The binder covers one face of the target's C-terminal region: a helix and the short loop and helix after it. This surface is greasy along its middle, where leucines and an alanine line up, and strongly basic along its edges, where lysines and arginines dominate. An acidic residue sits near the far end. The target is a DUF448 domain-containing protein from Thermodesulfobacterium, and the binder is a 75-residue minibinder. The structures and the binding outcomes below all come from a prediction model; they are reasonable guesses, not measurements, and whether any of these designs really binds is unknown.

Target sequence: MVKKGHIPERTCVFCKKRAPKTDFFRFTNQKGNLVFDPEQKLEGRGAYLCKECFDKKDNLKVRAKLLRALRLNLSSDE

Starting binder sequence: MSVKNIIIKLYYAVDMAEDQGPPETARRVEDFANREIRRLLAAAPSLSEAELRRIHRRLSREIKREFGVSDNPSQ

In the starting model, binder helix 1 does most of the work. Ile7 and Ile8 lie against target Leu60, with Ile8 also reaching Ala64 and Leu74. Tyr11 covers Leu60 and Lys61, and Tyr12 covers Leu67 and Arg68. Binder Asp15, Glu18 and Asp19 face the basic residues Lys65 and Arg68. At the other end of the chain, Pro73 in the C-terminal tail rests on Arg71, Leu72 and Asn73. Each variant below is built on the best design so far, called the parent sequence.

## Variant 1: Q20E + S74D

Gln20 sits at the end of binder helix 1 and Ser74 in the C-terminal tail. Neither has a lasting contact with the target in the parent sequence. Both substitutions exchange a neutral polar side chain for an acidic one.

Set against the parent sequence, Q20E + S74D is predicted to be better, and both substitutions are carried forward. Neither new side chain makes a lasting contact in the model. Added negative charge near a basic surface may help at a distance, but the contacts do not show it.

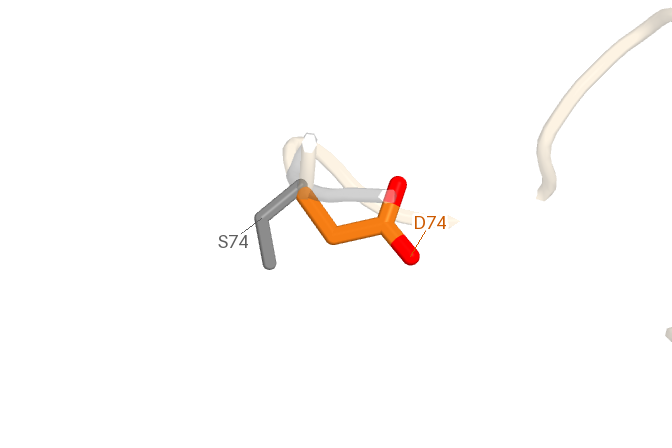
S74D in the binder's tail, with the old side chain in gray and the new one in orange; no target residue, which would be blue, is close enough to be drawn. Each close-up shows one of several predicted models, with close polar atoms joined by dashes; the text counts only contacts that most of the models share.

## Variant 2: K4R + I63L + N72A

Lys4, early in helix 1, lies on target Leu60 with its charge close to that of Arg63. Ile63 is in helix 3, away from the target. Asn72, in the tail, only grazes target Asn73.

Introduce K4R + I63L + N72A and what you get is a predicted improvement in binding, so all three are kept. Arg4 repeats the contacts of Lys4, including the awkward closeness to Arg63, and Ala72 still just grazes Asn73. The visible gain is elsewhere: binder Glu20 now forms a salt bridge with target Arg68, a natural pairing of opposite charges. Which substitution is responsible cannot be told.

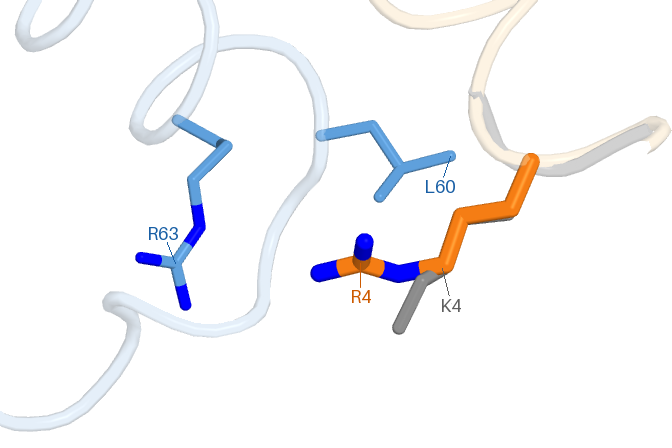
K4R beside target residues Leu60 and Arg63.

## Variant 3: G21K + E66R + D71M

Gly21 is in the loop after helix 1, Glu66 in helix 3 and Asp71 at the start of the tail. None has a lasting contact with the target. Together the substitutions remove two acidic side chains and add two basic ones.

G21K + E66R + D71M makes predicted binding much weaker, and the parent sequence stands. The new side chains do not contact the target either, but Pro73 loses its hold on target Arg71 and Leu72. The shift toward positive charge probably suits a basic surface poorly, though the three substitutions cannot be separated.

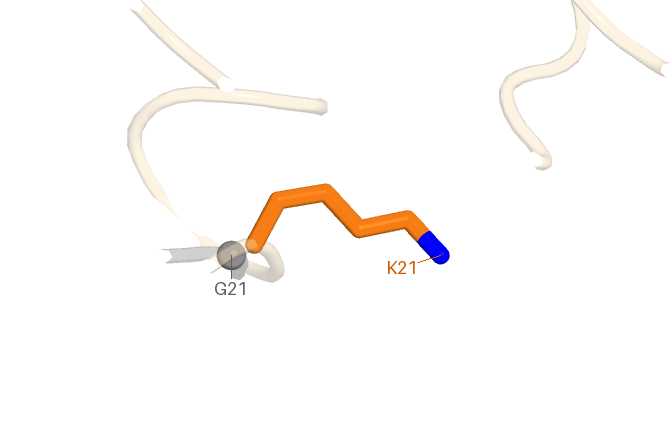
G21K in the loop after helix 1, with no target residue close enough to be drawn.

## Variant 4: R4E + D19E

Arg4 lies on target Leu60 near Arg63. Asp19, near the end of helix 1, packs against target Arg68 and forms a salt bridge with it. R4E reverses a charge, while D19E keeps the charge and lengthens the side chain.

Relative to the parent sequence, R4E + D19E makes the predicted interaction with the target weaker, and neither substitution is kept. Glu4 still touches Leu60 but gains no salt bridge with Arg63. Glu19 pairs with target Lys16 instead of Arg68. The longer acid may simply not suit the place that Asp19 fills.

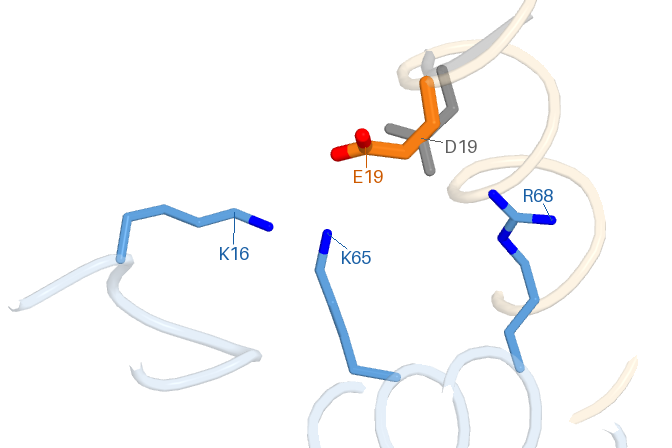
D19E beside target residues Lys16, Lys65 and Arg68.

## Variant 5: I7S + I8T + Y11W

These three residues form the greasy face of helix 1. Ile7 packs on target Leu60; Ile8 packs on Leu60, Arg63, Ala64 and Leu74; Tyr11 covers Leu60 and Lys61.

Compared with the parent sequence, I7S + I8T + Y11W is predicted to be worse, and it is set aside. Ser7 merely grazes Leu60, and Thr8 loses Leu60 altogether. Trp11 keeps both of Tyr11's contacts. New salt bridges, from binder Asp19 to Lys65 and from Glu30 to Lys61, do not make up the difference. The likely reason is that smaller, more polar side chains cover the leucines less well.

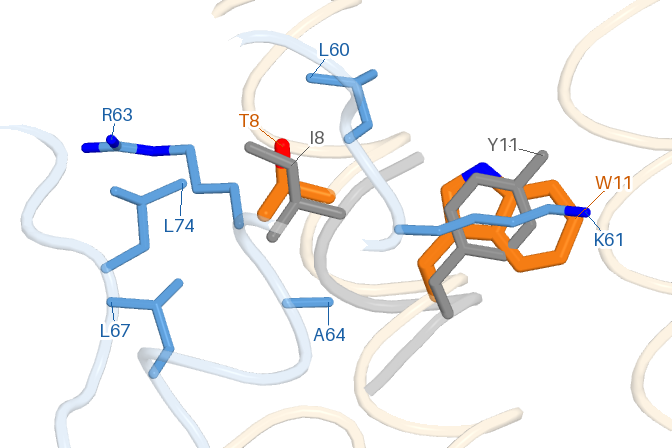
I8T and Y11W among target residues Leu60, Lys61, Arg63, Ala64, Leu67 and Leu74.

## Variant 6: K9A + E24D + K64L

Lys9, in helix 1, makes only slight contact with target Leu74. Glu24 in helix 2 and Lys64 in helix 3 have no lasting contact with the target.

Introduce K9A + E24D + K64L and what you get is no real shift in predicted binding, so the parent sequence stays as it is. Ala9 brushes Leu74 much as Lys9 did, and the other two positions remain clear of the target. The long, charged side chain at position 9 seems to contribute little here.

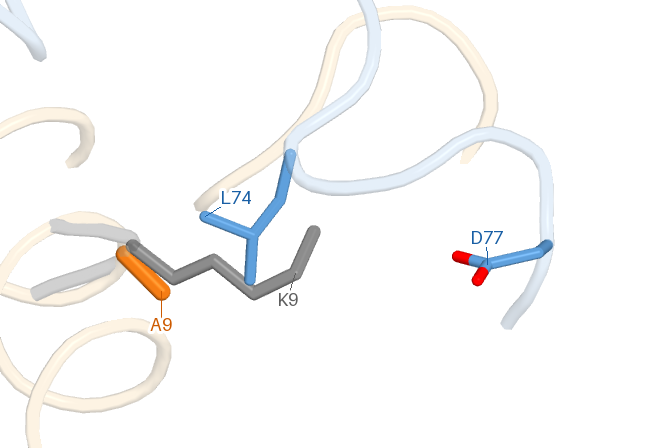
K9A beside target residues Leu74 and Asp77.

## Variant 7: K9A + R38A

K9A is tried again, now with R38A. Lys9 has its slight contact with target Leu74, and Arg38, in helix 2, has no lasting contact with the target.

K9A + R38A makes predicted binding no different, and the parent sequence is retained. Ala9 now settles properly against Leu74, but binder Asn5 loses its own contact with that same leucine. One contact appears to be traded for another.

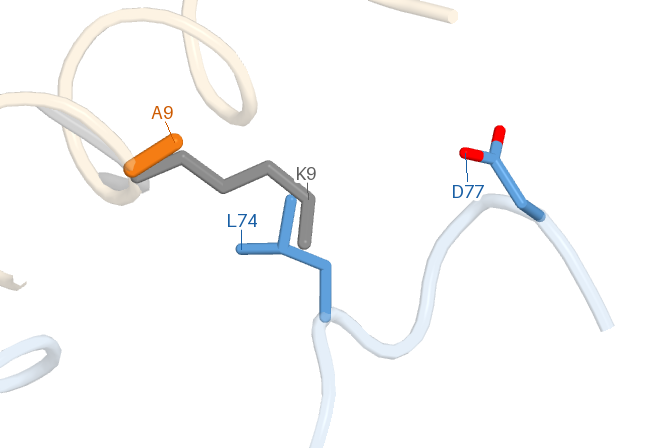
K9A beside target residues Leu74 and Asp77, here in the variant that also carries R38A.

## Variant 8: E20S + P73E

Glu20 forms a salt bridge with target Arg68. Pro73, in the tail, packs on Arg71, Leu72 and Asn73.

Relative to the parent sequence, E20S + P73E makes the predicted interaction with the target much weaker, and both substitutions are dropped. Ser20 has no charge to offer Arg68, and its contact disappears. Glu73 retains only a light touch on target Ser75. Both ends of the change lose something, so the damage cannot be assigned to one.

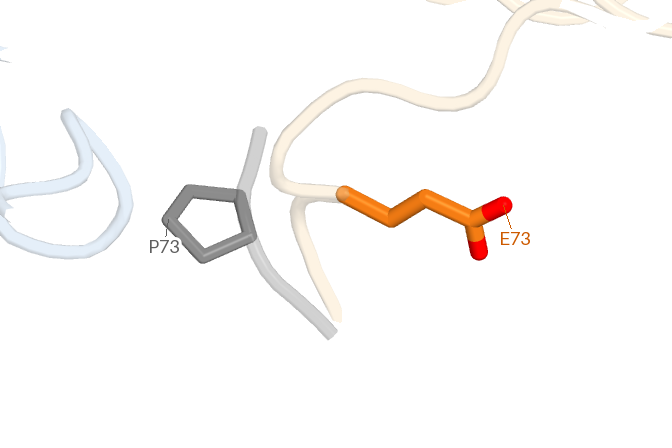
P73E, with the old binder laid onto the new pose; no target residue is close enough to be drawn.

## Variant 9: N5L + I8D + Y11E

Asn5 packs on target Leu74, Ile8 on Leu60, Arg63, Ala64 and Leu74, and Tyr11 on Leu60 and Lys61. Two of the substitutions place acids on the greasy face of helix 1, while the third makes Asn5 greasy.

Against the parent sequence, N5L + I8D + Y11E is predicted to be far worse, and it is not kept. The model no longer places the binder reliably, so there are no new contacts to interpret. Putting charge against leucines is a probable cause, but N5L is not tested apart from it.

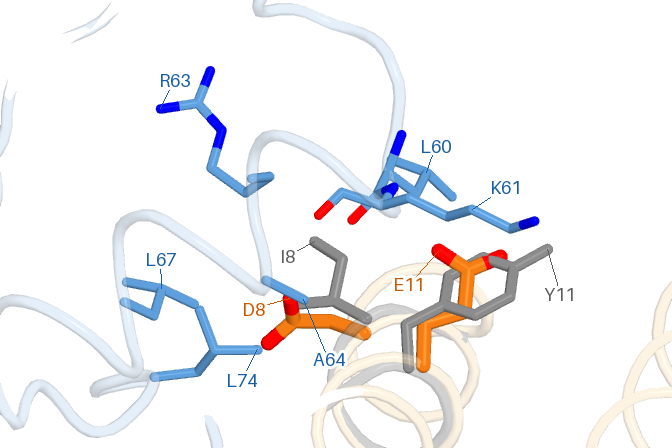
I8D and Y11E, with the variant laid onto the earlier design's pose, near target residues Leu60, Lys61, Arg63, Ala64, Leu67 and Leu74.

## Variant 10: H56Q + P73Q

His56, in helix 3, has no lasting contact with the target. Pro73 again packs on target Arg71, Leu72 and Asn73.

Introduce H56Q + P73Q and what you get is a steep decline in predicted binding, so the parent sequence remains. Gln56 is as remote from the target as His56 was, while Gln73 just grazes Asn73. The lost tail contacts point toward position 73, although H56Q cannot be ruled out as a contributor.

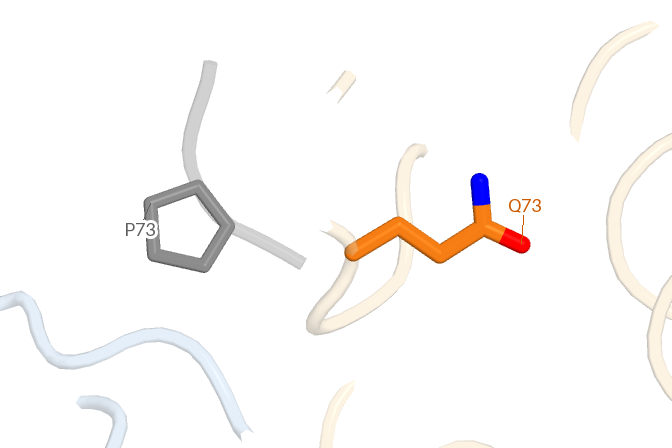
P73Q, with the old binder laid onto the new pose; no target residue is close enough to be drawn.

## Variant 11: R4L + N5R + P73V

Arg4 lies on target Leu60 close to Arg63, Asn5 packs on Leu74, and Pro73 holds Arg71, Leu72 and Asn73. The variant removes a positive charge at position 4 and adds one at position 5.

R4L + N5R + P73V makes predicted binding much weaker, and none of it is carried forward. The binder's placement becomes unreliable, so the model offers no contacts to explain the result. With three interface positions altered at once, the cause stays open.

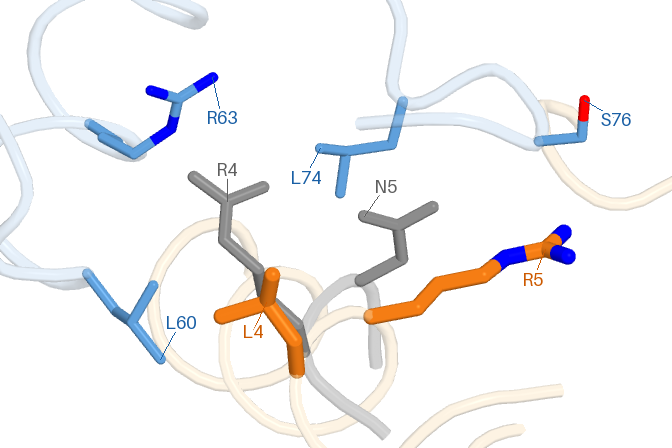
R4L and N5R near target residues Leu60, Arg63, Leu74 and Ser76.

## Variant 12: D15A + A72I

Asp15, midway along helix 1, packs against target Lys65 and Arg68 and forms salt bridges with both. Ala72, in the tail, only grazes target Asn73.

Relative to the parent sequence, D15A + A72I makes the predicted interaction with the target weaker, and the parent sequence stands. Ala15 still touches Lys65 and Arg68 but has no charge to pair with theirs. Binder Glu18 picks up a salt bridge with Lys65, and Ile72 reaches Leu74, while Asn5, Asp19 and Pro73 each lose a contact. The missing acid is a likely part of the loss; A72I may be another.

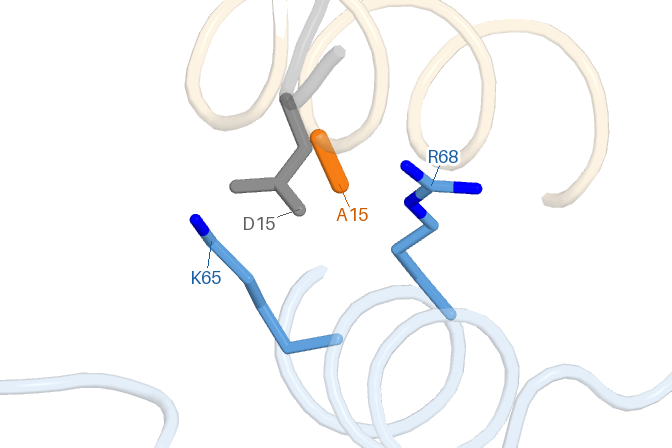
D15A beside target residues Lys65 and Arg68.

## Variant 13: I8L + Q75N

Ile8 packs on target Leu60, Arg63, Ala64 and Leu74. Gln75, the last residue of the binder, has no lasting contact. Both substitutions are conservative in polarity.

Judged against the parent sequence, I8L + Q75N is predicted to be far worse, and it is rejected. Leu8 touches the same target residues as Ile8, and Asn75 grazes Ser75. Around them, Asn5 loses Leu74, Tyr12 loses Leu67 and Pro73 loses Arg71. These losses fit a weaker interface, but they do not show why such mild substitutions would cost so much.

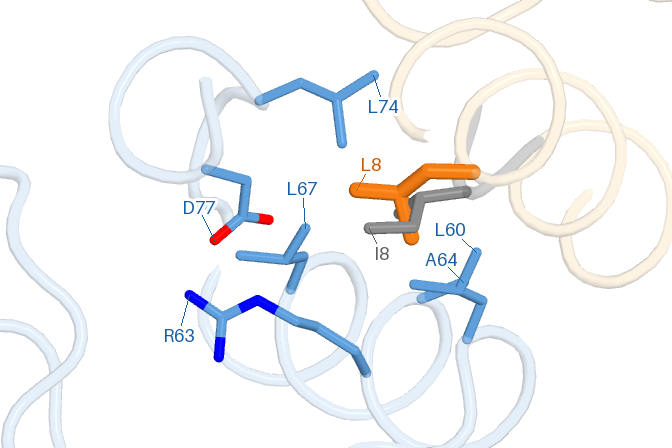
I8L among target residues Leu60, Arg63, Ala64, Leu67, Leu74 and Asp77.

## Variant 14: K9A + E24D + D71M

K9A and E24D return, this time with D71M. Lys9 has only its slight contact with target Leu74; Glu24 and Asp71 have no lasting contact with the target.

Introduce K9A + E24D + D71M and what you get is a predicted improvement in binding, so all three join the parent sequence. Ala9 packs on Leu74, as does binder Ala72. Arg4 gains a salt bridge with target Asp77, and Asp19 gains one with Lys65. Pro73 gives up Arg71 and Leu72. The new pairings of opposite charge probably help, but no single substitution can claim them.

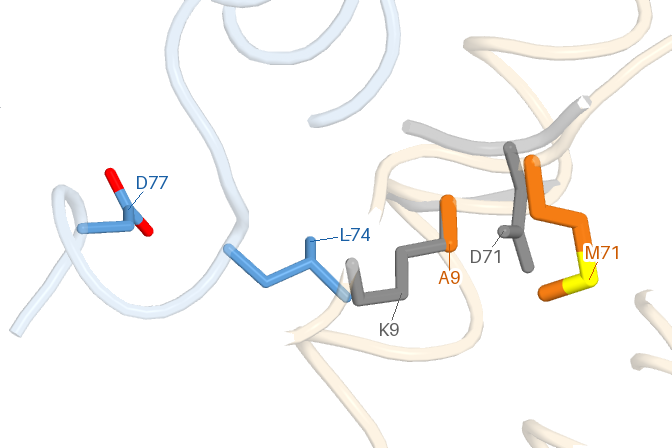
K9A and D71M, with target residues Leu74 and Asp77.

## Variant 15: I7L + A9V + Q75R

Ile7 packs on target Leu60 and Ala9 on Leu74. Gln75 now lightly touches target Asn73 and Ser75. The first two substitutions stay greasy, while the third adds a positive charge at the tail's end.

I7L + A9V + Q75R makes predicted binding much weaker, and the parent sequence is unchanged. The model loses a dependable placement for the binder, leaving no contacts that could show which substitution matters.

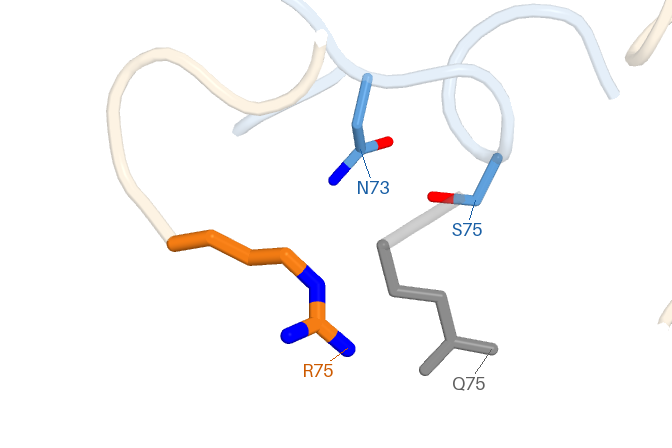
Q75R, with the variant laid onto the earlier design's pose, near target residues Asn73 and Ser75.

## Variant 16: A33V + R38A

Ala33 and Arg38 are both in helix 2, and neither has a lasting contact with the target.

Relative to the parent sequence, A33V + R38A makes the predicted interaction with the target neither stronger nor weaker, so neither substitution is adopted. Val33 and Ala38 also stay clear of the target, which fits the flat result.

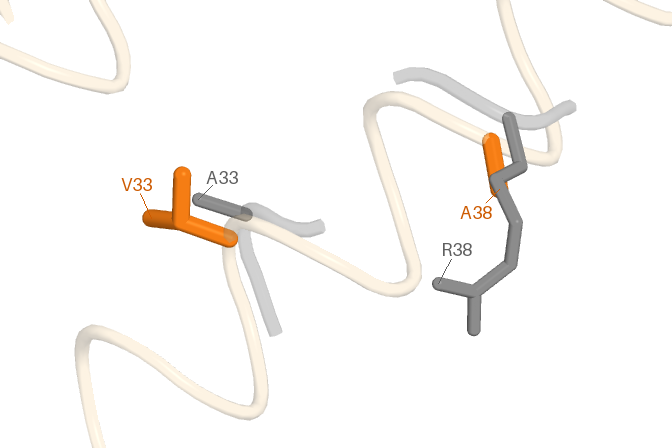
A33V and R38A in helix 2, with no target residue close enough to be drawn.

## Variant 17: I8P + D15E + D74A

Ile8 packs on target Leu60, Arg63, Ala64 and Leu74. Asp15 packs against Lys65 and Arg68 and forms salt bridges with both. The backbone of Asp74 hydrogen-bonds with the backbone of target Ser75.

Next to the parent sequence, I8P + D15E + D74A is predicted to be far worse, and it is discarded. The binder's position is again unreliable in the model. Proline fits poorly inside a helix, so I8P is a plausible culprit, but the other two substitutions are not cleared.

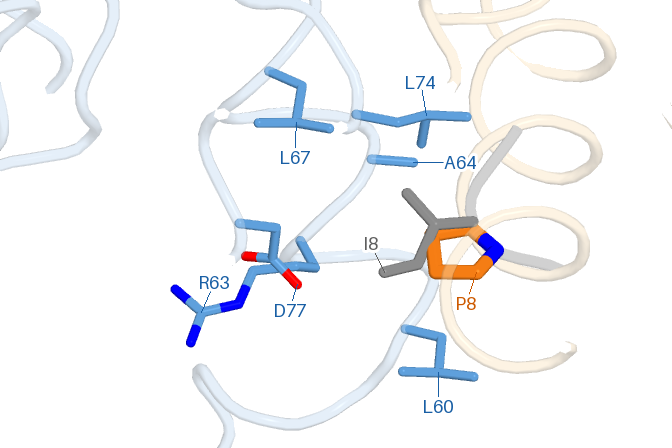
I8P, with the variant laid onto the earlier design's pose, near target residues Leu60, Arg63, Ala64, Leu67, Leu74 and Asp77.

## Variant 18: R4Q + E20D + D74M

Arg4 packs on target Leu60, sits near Arg63 and forms a salt bridge with Asp77. Glu20 pairs with Arg68, and the backbone of Asp74 hydrogen-bonds with that of Ser75.

Introduce R4Q + E20D + D74M and what you get is a decline in predicted binding, so the parent sequence holds. Gln4 keeps Leu60 but loses the salt bridge with Asp77, as expected for a neutral side chain. Asp20 still pairs with Arg68. Met74 packs on Leu74 in place of the backbone bond, and Ala9 loses that leucine. New hydrogen bonds from Asn5 and Gln75 do not offset the change.

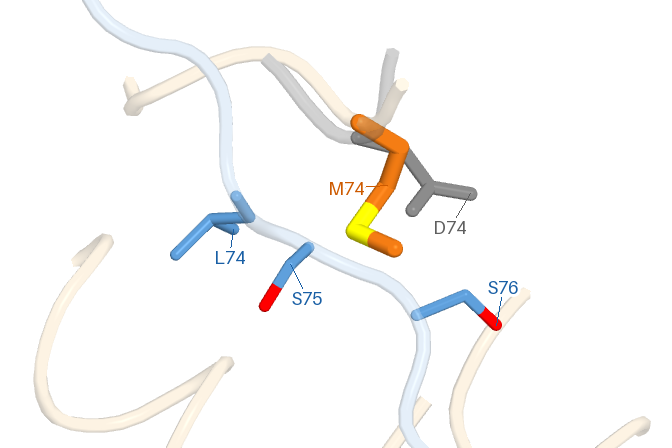
D74M beside target residues Leu74, Ser75 and Ser76.

## The final design and what this target wants

The best design is the parent sequence as it stands after K9A + E24D + D71M. It also carries Q20E, S74D, K4R, I63L and N72A, and it is predicted to bind far better than the starting design.

Final binder sequence: MSVRNIIIALYYAVDMAEDEGPPDTARRVEDFANREIRRLLAAAPSLSEAELRRIHRRLSRELKREFGVSMAPDQ

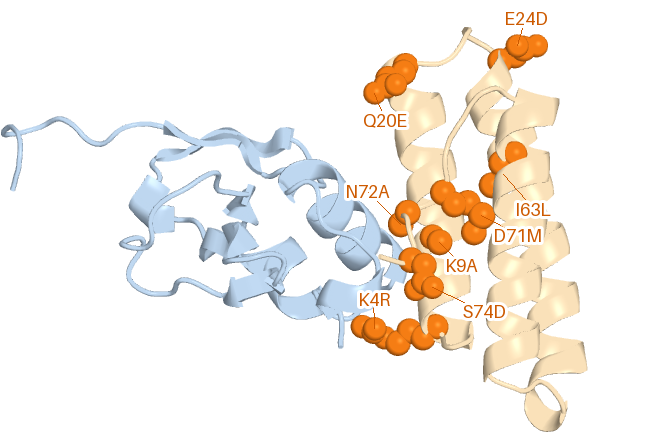
The whole final complex, with the target in pale blue, the binder in pale orange and the side chains that differ from the start as orange spheres.

The predictions favor a binder whose first helix is greasy in the middle and acidic toward its end. Positions 7 and 8 want isoleucine against target Leu60, Ala64 and Leu74. Polar, charged or proline replacements at these positions appear only in weaker variants, and so does leucine, though always alongside other substitutions. Tyr11 and Tyr12 complete this surface; Trp11 keeps the contacts of Tyr11 but is never tested alone.

Positions 15, 19 and 20 want acids facing Lys65 and Arg68. Aspartate is the safer choice at 15 and 19, and glutamate at 20. Position 4 favors arginine, which can pair with Asp77; glutamate, leucine and glutamine there all come in weaker variants. Asn5 is best left alone, since both leucine and arginine accompany large losses. Position 9 accepts alanine, while valine is doubtful.

In the tail, Pro73 deserves the most caution: glutamate, glutamine and valine each coincide with a large predicted loss, though never in isolation. Aspartate is favored at 74, alanine looks suitable at 72, and changes at 75 have no success behind them. Away from the interface, position 38 tolerates alanine. Distance is no guarantee of safety, however, as G21K + E66R + D71M shows; D71M itself later appears in a better variant, so the company a substitution keeps matters. Above all, avoid polar side chains against the leucines and the loss of acids that face the basic edge.